# Side-chain edits in a minibinder against a MaoC-like protein

This site on a MaoC-like domain-containing protein from Pseudomonadota mixes hydrophobic side chains with charged ones across strands and loops. The chemical problem is to cover nonpolar surface without leaving polar groups cut off from both water and a partner.

Target sequence: MVHDPVFFDDLSVGDTFDSISKTITETEIIEFGWKYDPQPFHISKPDALASNFGGLIASGFMTAAISFRLLCQSNGFQMTSLGSYGLDELRWLKPVKPDDTLRVSMEIKDLRRSKSRPESGIASCYFKTINQKSEIVMTMKSAWILKCRI

Starting minibinder, 74 residues: MTPAEKARNRRRSARARSLLAQQTAGVELLDKGPGRADKRAINRRIDELIAEFLKVIDKMIEDGDDVSDFLYGA

Folding the sequences together gives this model.
């Protein structure tokens, strides 16, 4: 689905942006793990069962990637984004398991127009990934460098 | 672990789980559709609960407590 662009000038501190929900499947957990994070509890059901997790869990990197995708496509930020210079304080608070349904809430924490590039600004954001039980499973701080409307 | 270390570990683990439960309660309040001012206050409280949870986990790691119940892997 195509969303209207979100420009830097459209934002206010305290604004929240919410994603649609997505169910996490066992298949995608194993596929992501095999490709990118082949720890036993991400790719082997018997090993995951024997582990402290008691069953398969998604890679934390999978949770981060899906969280970003959910928010980015839901709100049009990718259309005005000029990139980012990193993430801060990525933390995993609860496991993500097969059949969990995730959504993301992002809050604008700070807005700073670029001194060197007055046609852009920096939106500092706080992501919360939330499951079907309203539990926060992941948080991260990130920045979007966004075009201004001119 | 010594009996004192086990007691400390149990106490800190219970605190961590309580902080997670309080975060969930905050998200449930947000789901009720509060007004803008209330939403900001609830989010601020949730953010404080997250920060406190992370401090407890960091202290447990620093002191050598068993954090197995809170490791979610990457």
């Amino acid at each position: 689905m195509v969303h209207d662009p979100v420009f830097f000038d459209d934002l206010s501190v305290g604004d929240t942006f919410d994603s649609i929900s997505k169910t996490i499947t066992e298949t995608e957990i194993i596929e992501f793990g095999w490709k990118y994070d082949p720890q036993p509890f991400h790719i082997s059901k018997p090993d995951a069962l024997a582990s402290n997790f008691g069953g398969l869990i998604a890679s934390g990197f999978m949770t981060a990637a899906i969280s970003f995708r959910l928010l980015c496509q839901s709100n049009g930020f990718q259309m005005t984004s000029l990139g980012s210079y990193g993430l801060d304080e990525l933390r995993w608070l609860k496991p993500v398991k097969p059949d969990d349904t995730l959504r993301v809430s992002m809050e604008i924490k700070d807005l700073r127009r670029s001194k060197s590039r007055p046609e852009s600004g920096i939106a500092s954001c706080y992501f919360k990934t939330i499951n079907q039980k309203s539990e926060i499973v992941m948080t991260m701080k990130s920045a979007w460098i966004l075009k201004c409307r001119i | 672990m010594t009996p004192a270390e086990k007691a400390r570990n149990r106490r800190r683990s219970a605190r961590a789980r309580s902080l997670l439960a309080q975060q969930t309660a905050g998200v449930e309040l947000l789901d009720k559709g509060p007004g803008r001012a209330d939403k900001r206050a609830i989010n601020r409280r949730i953010d404080e609960l997250i920060a406190e949870f992370l401090k407890v986990i960091d202290k447990m790691i620093e002191d050598g407590d068993d954090v197995s119940d809170f490791l979610y892997g990457a």

Every structure and outcome here comes from computation, with no assay behind it. Each design is compared with the parent sequence, the best one up to that point.

## Design 1: L20Q

L20Q is predicted to destabilize the complex severely. In the parent sequence, L20 on binder helix 1 rests against target L93. Glutamine may weaken that hydrophobic contact in this background, but the variant has no reliable pose in which to check. The edit is dropped.

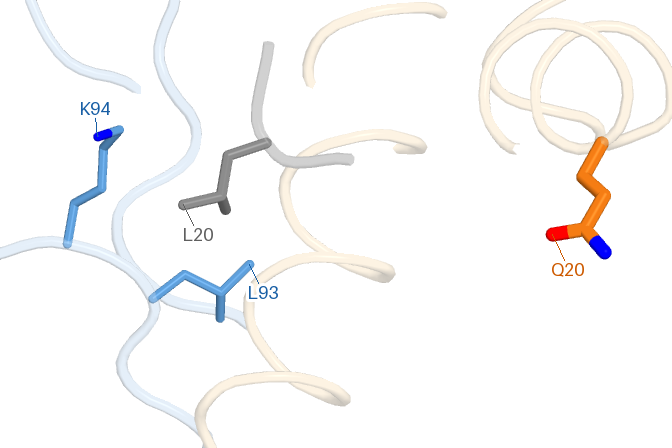
L20Q overlaid on the parent pose near target L93 and K94, with the old side chain gray, the new one orange and target residues blue. Only one of the repeated predictions is pictured each time, with dashes for its possible hydrogen bonds; the text follows the consensus of the predictions, so the two can differ.

## Design 2: I57R

With I57R, the binder is predicted to bind more tightly. The isoleucine on helix 2 has no consistent partner, whereas arginine hydrogen-bonds to the backbone of target W92. That bond plausibly outweighs the cost of approaching the positive target R91. I57R is carried forward.

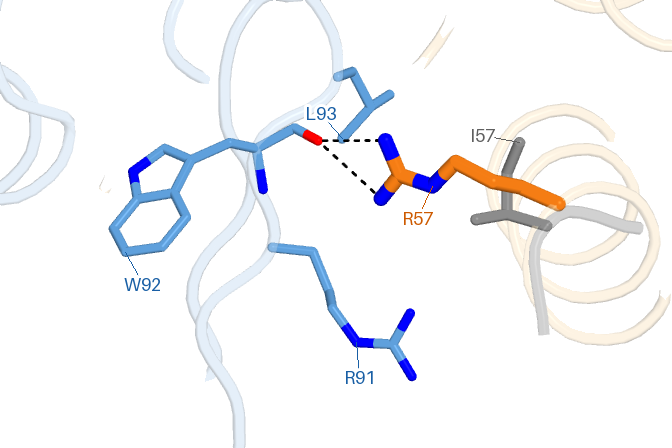
I57R beside target R91, W92 and L93.

## Design 3: L20Q+Y72H

L20Q+Y72H is predicted to stabilize the complex and becomes the parent sequence. Binder L20 now lies against target K94, and glutamine keeps that contact while adding a hydrogen bond to the target L93 backbone. In the binder's terminal loop, histidine retains tyrosine's contacts with target W92, K94 and P95 but releases L93. Neither edit can take sole credit, though the contrast with design 1 suggests that the effect of Q20 depends on its surroundings.

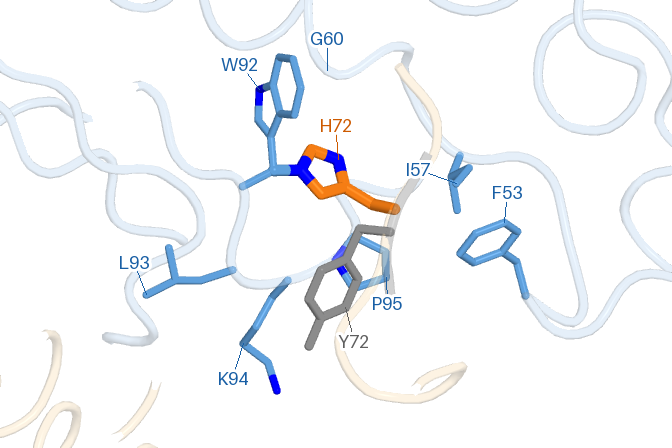
Y72H among target W92, L93, K94 and P95.

## Design 4: F53Y

F53Y leaves predicted binding essentially unchanged. Either ring on binder helix 2 sits against target L93, and the added hydroxyl finds no partner on the target. The parent sequence keeps phenylalanine.

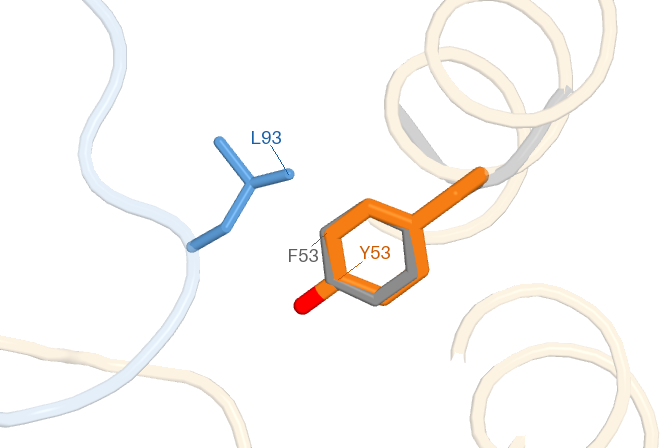
Binder edit F53Y next to target L93.

## Design 5: D31W

The D31W design is predicted to bind far more weakly and is set aside. Binder D31, on helix 1, forms a salt bridge with target R103, which a bulky, neutral indole cannot do. Losing the charge pair is a likely cause, although the variant cannot be placed with confidence.

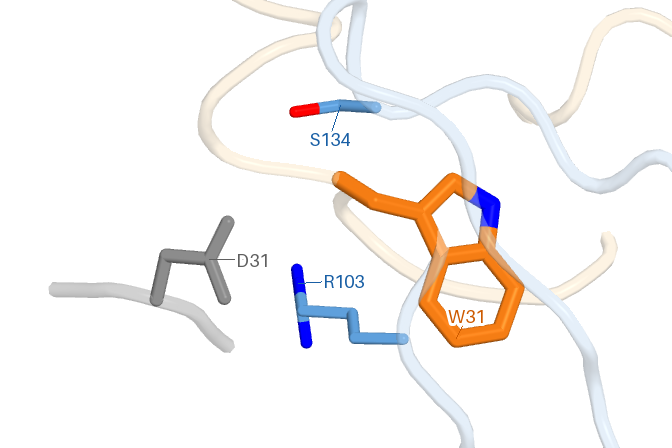
D31W overlaid on the parent pose near target R103 and S134.

## Design 6: E28Q

E28Q is predicted to destabilize the complex greatly. Binder E28, on helix 1, only grazes target K133 and S134, and the variant yields no dependable pose. Such light contacts do not explain so large a loss. The parent sequence stands.

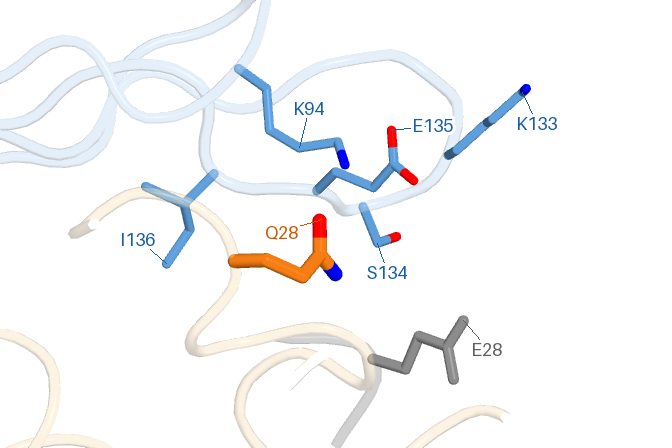
E28Q overlaid on the parent pose near target K133, S134 and E135.

## Design 7: N43Y+H72S

N43Y+H72S is predicted to bind about as tightly as the parent sequence and is not retained. On binder helix 2, tyrosine turns asparagine's marginal contacts with target T16 and E107 into packing, and hydrogen-bonds to target S105. The small binder S72 keeps target W92 but loses K94 and P95. The gain and loss may cancel, or both may matter little.

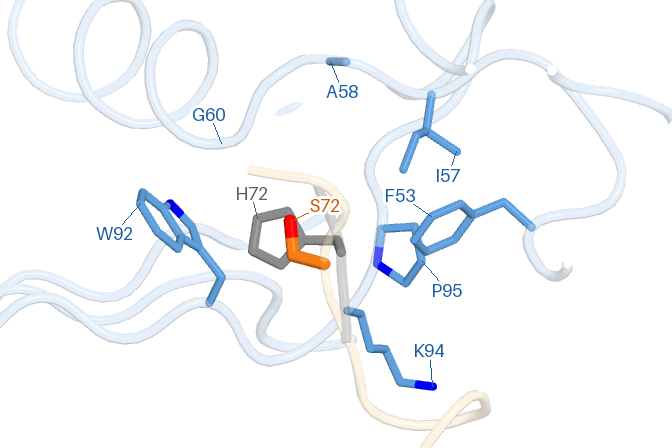
H72S near target W92, K94 and P95.

## Design 8: Q23L+H72E+G73M

Together, Q23L+H72E+G73M are predicted to destabilize the complex strongly. Binder position 23, on helix 1, stays at the fringe of the interface. Binder E72 keeps target W92 but trades K94 and P95 for a hydrogen bond to the G60 backbone. Binder M73 preserves glycine's backbone bond to target G60 and adds packing against target F41 and F53.

Partly burying a carboxylate or losing glycine's flexibility could cost more than these contacts return, but no edit is isolated. All three are dropped.

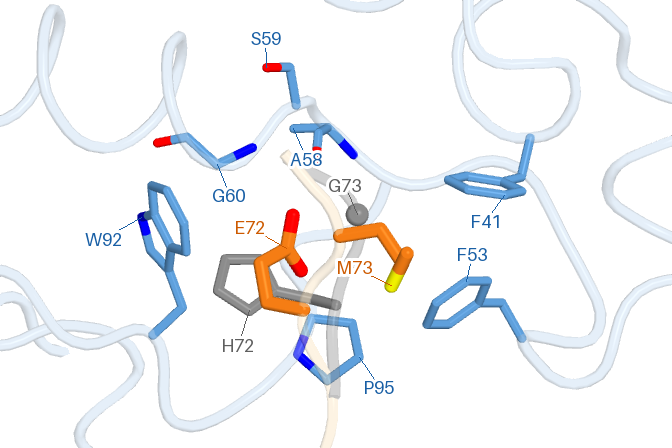
H72E and G73M among target F41, F53, G60 and W92.

## Design 9: A74F

Predicted stability holds steady with A74F. The binder's last residue still touches target F61 and W92, and its backbone hydrogen-bonds to target H42 as well as the original Q39. The larger ring seems to offer little beyond alanine, which stays.

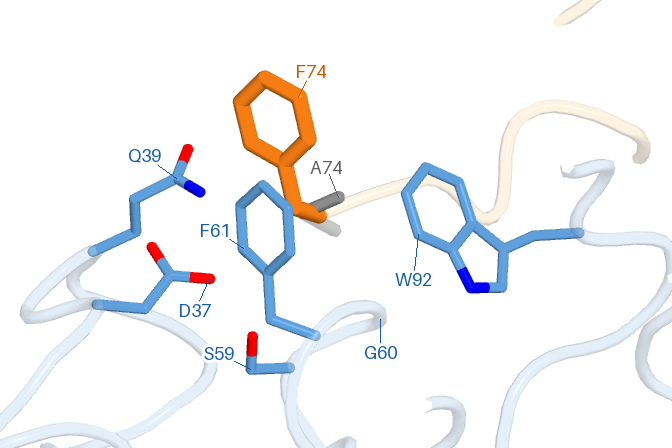
A74F beside target Q39, F61 and W92.

## Design 10: Q23Y+V27S+S68Y

With Q23Y+V27S+S68Y, the binder is predicted to bind much more weakly. Binder V27, on helix 1, nestles against target I130, S134 and I136, whereas serine loses I130 and hydrogen-bonds to the S134 backbone. Binder Y23 firms up a faint contact with target I136, and the loop residue Y68 meets target N52 as serine did. Reduced hydrophobic cover at binder position 27 is a plausible cause, though the tyrosines may contribute. None is kept.

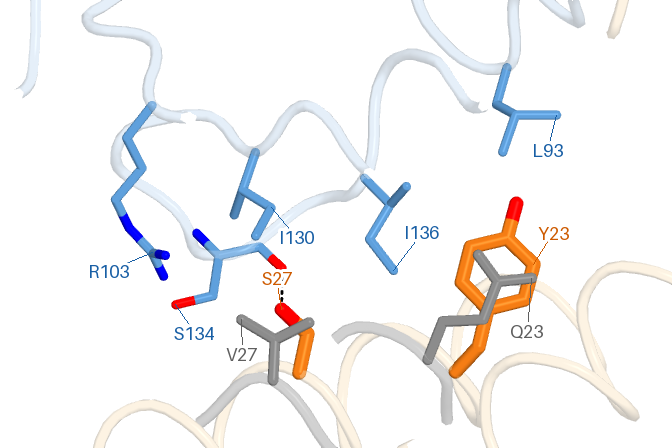
V27S and Q23Y near target I130, S134 and I136.

## Design 11: R57Q+H72R

R57Q+H72R is predicted to destabilize the complex and is discarded. Binder Q57 preserves the bond to the target W92 backbone and adds one to target R91. Binder R72, however, gives up histidine's packing and merely brushes target F53 and W92. The loop edit looks the likelier cause, though neither is tested alone.

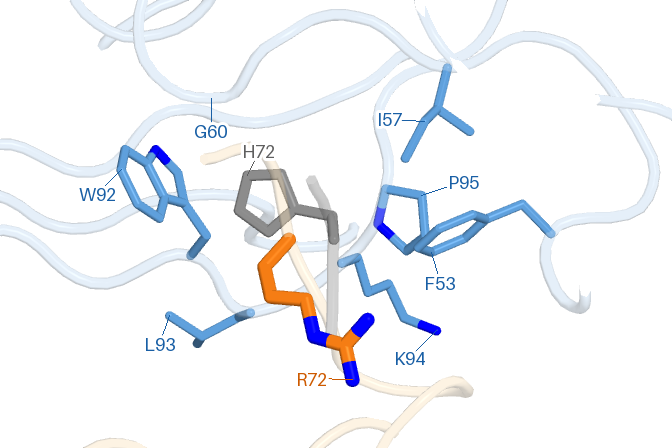
H72R near target F53, W92, K94 and P95.

## Design 12: L54K

The L54K design is predicted to bind more weakly. Like leucine, this lysine on binder helix 2 lies along target R91, and it adds a salt bridge to target E89 and a hydrogen bond to target T139. Meanwhile, binder I50 loses touch with target L93. The new polar bonds may not repay the cost of stripping water from lysine. Leucine stays.

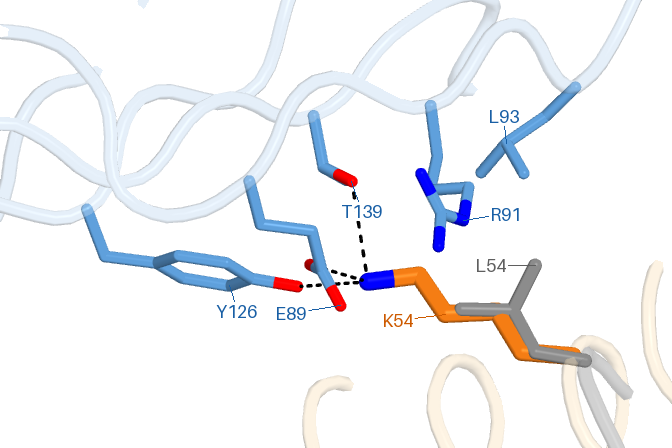
L54K among target E89, R91, L93 and T139.

## Design 13: E28K+D31E+H72P

E28K+D31E+H72P is predicted to stabilize the complex, and all three edits enter the parent sequence. Binder K28 settles against target S134, while the longer E31 keeps the salt bridge to target R103 and gains a hydrogen bond to S134. Binder P72 holds target W92 and K94 without P95, and may stiffen the loop.

Elsewhere, binder L54 reaches target L93 and binder D58 pairs with target R91, while binder Q20 loses its steady contacts. The gain cannot be assigned to any one edit.

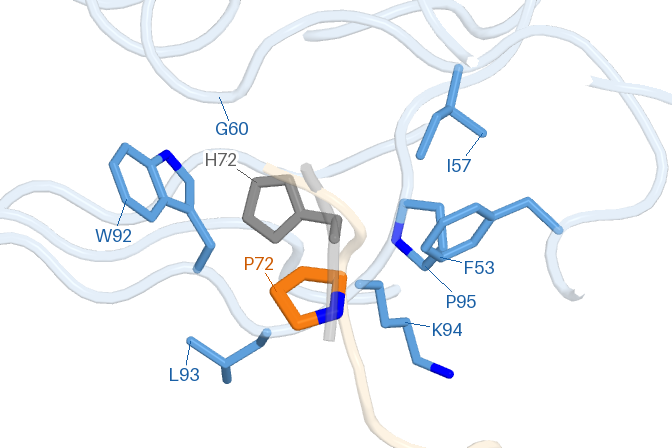
H72P beside target W92, K94 and P95.

## Design 14: T24H+I50T

T24H+I50T is predicted to bind far more weakly and is dropped. On helix 1, binder H24 keeps threonine's contact with target S134 and adds a hydrogen bond to the target K133 backbone. On helix 2, binder I50 fits against target K128, I136 and T139, whereas the smaller, more polar threonine hardly reaches the surface. That lost packing is the likelier explanation, though H24 may share in it.

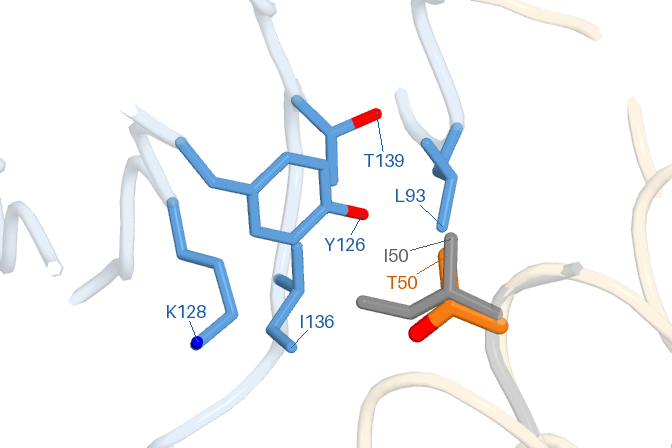
I50T near target K128, I136 and T139.

## Design 15: T24Y+V27F+D58E

The combination T24Y+V27F+D58E is predicted to destabilize the complex sharply. Binder Y24 still meets target S134, but binder F27 loses valine's contact with target I136, and binder E58 loses aspartate's salt bridge to target R91. The ring may be too large and the acid too long, but their effects are not separated. The parent sequence is unchanged.

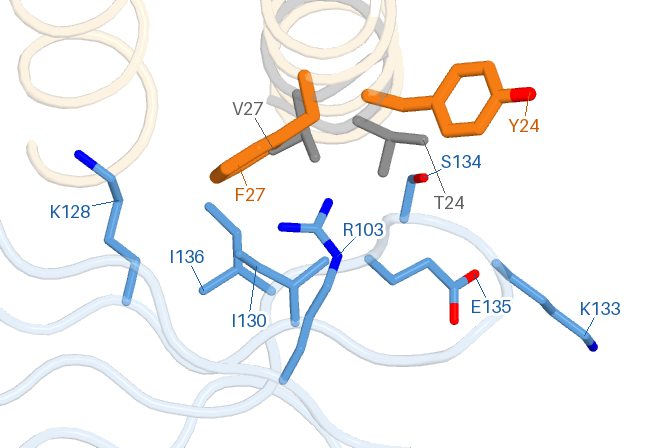
V27F and T24Y near target I130, S134 and I136.

## Design 16: Q20E

Q20E makes no appreciable difference to predicted binding. Binder Q20 now only skims target L93 and K94, and glutamate forms a salt bridge with the latter. Competition from water may leave that pair worth little. Glutamine is retained.

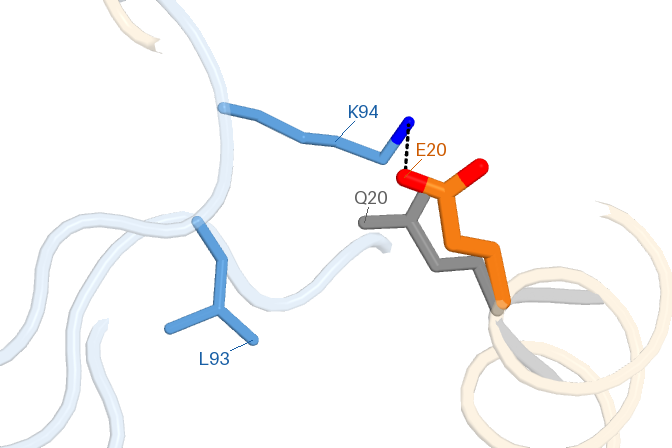
Q20E beside target L93 and K94.

## The resulting sequence

Design 13 is the best overall and is predicted to bind far more tightly than the start, from which it differs by L20Q+E28K+D31E+I57R+Y72P.

Final sequence: MTPAEKARNRRRSARARSLQAQQTAGVKLLEKGPGRADKRAINRRIDELIAEFLKVRDKMIEDGDDVSDFLPGA

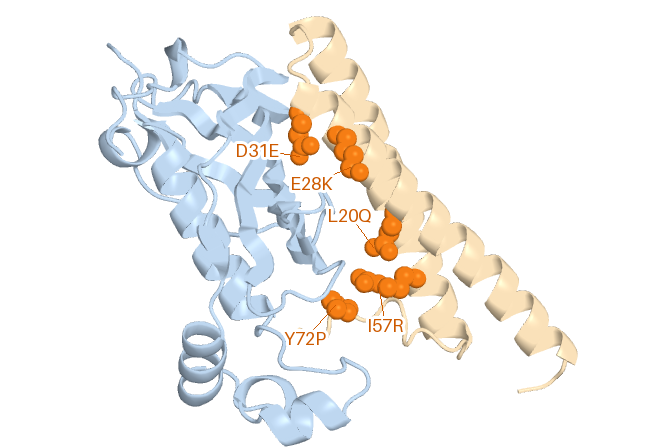
The whole final complex, with the target pale blue, the binder pale orange and side chains that differ from the start as orange spheres.

## What this target wants from a binder

The predictions favor aliphatic side chains at binder V27, I50 and L54, covering target I130, I136 and L93, with either phenylalanine or tyrosine at binder position 53. Around them, they favor an acid at binder position 31 facing target R103, and a hydrogen-bond donor such as arginine at binder position 57 reaching the target W92 backbone. Binder D58 pairs with target R91. Binder R36 and D47 also form salt bridges but are never varied. In the binder's loop, the favored designs place histidine or proline at position 72 against target W92 and K94.

Among single edits, the predictions disfavor D31W, L54K, E28Q and, in the starting background, L20Q. Combined edits argue less directly against small polar residues at binder positions 27 and 50, a large ring at 27, and a charge at 72. Overall, the predictions favor preserving close nonpolar packing over exchanging it for extra polar bonds.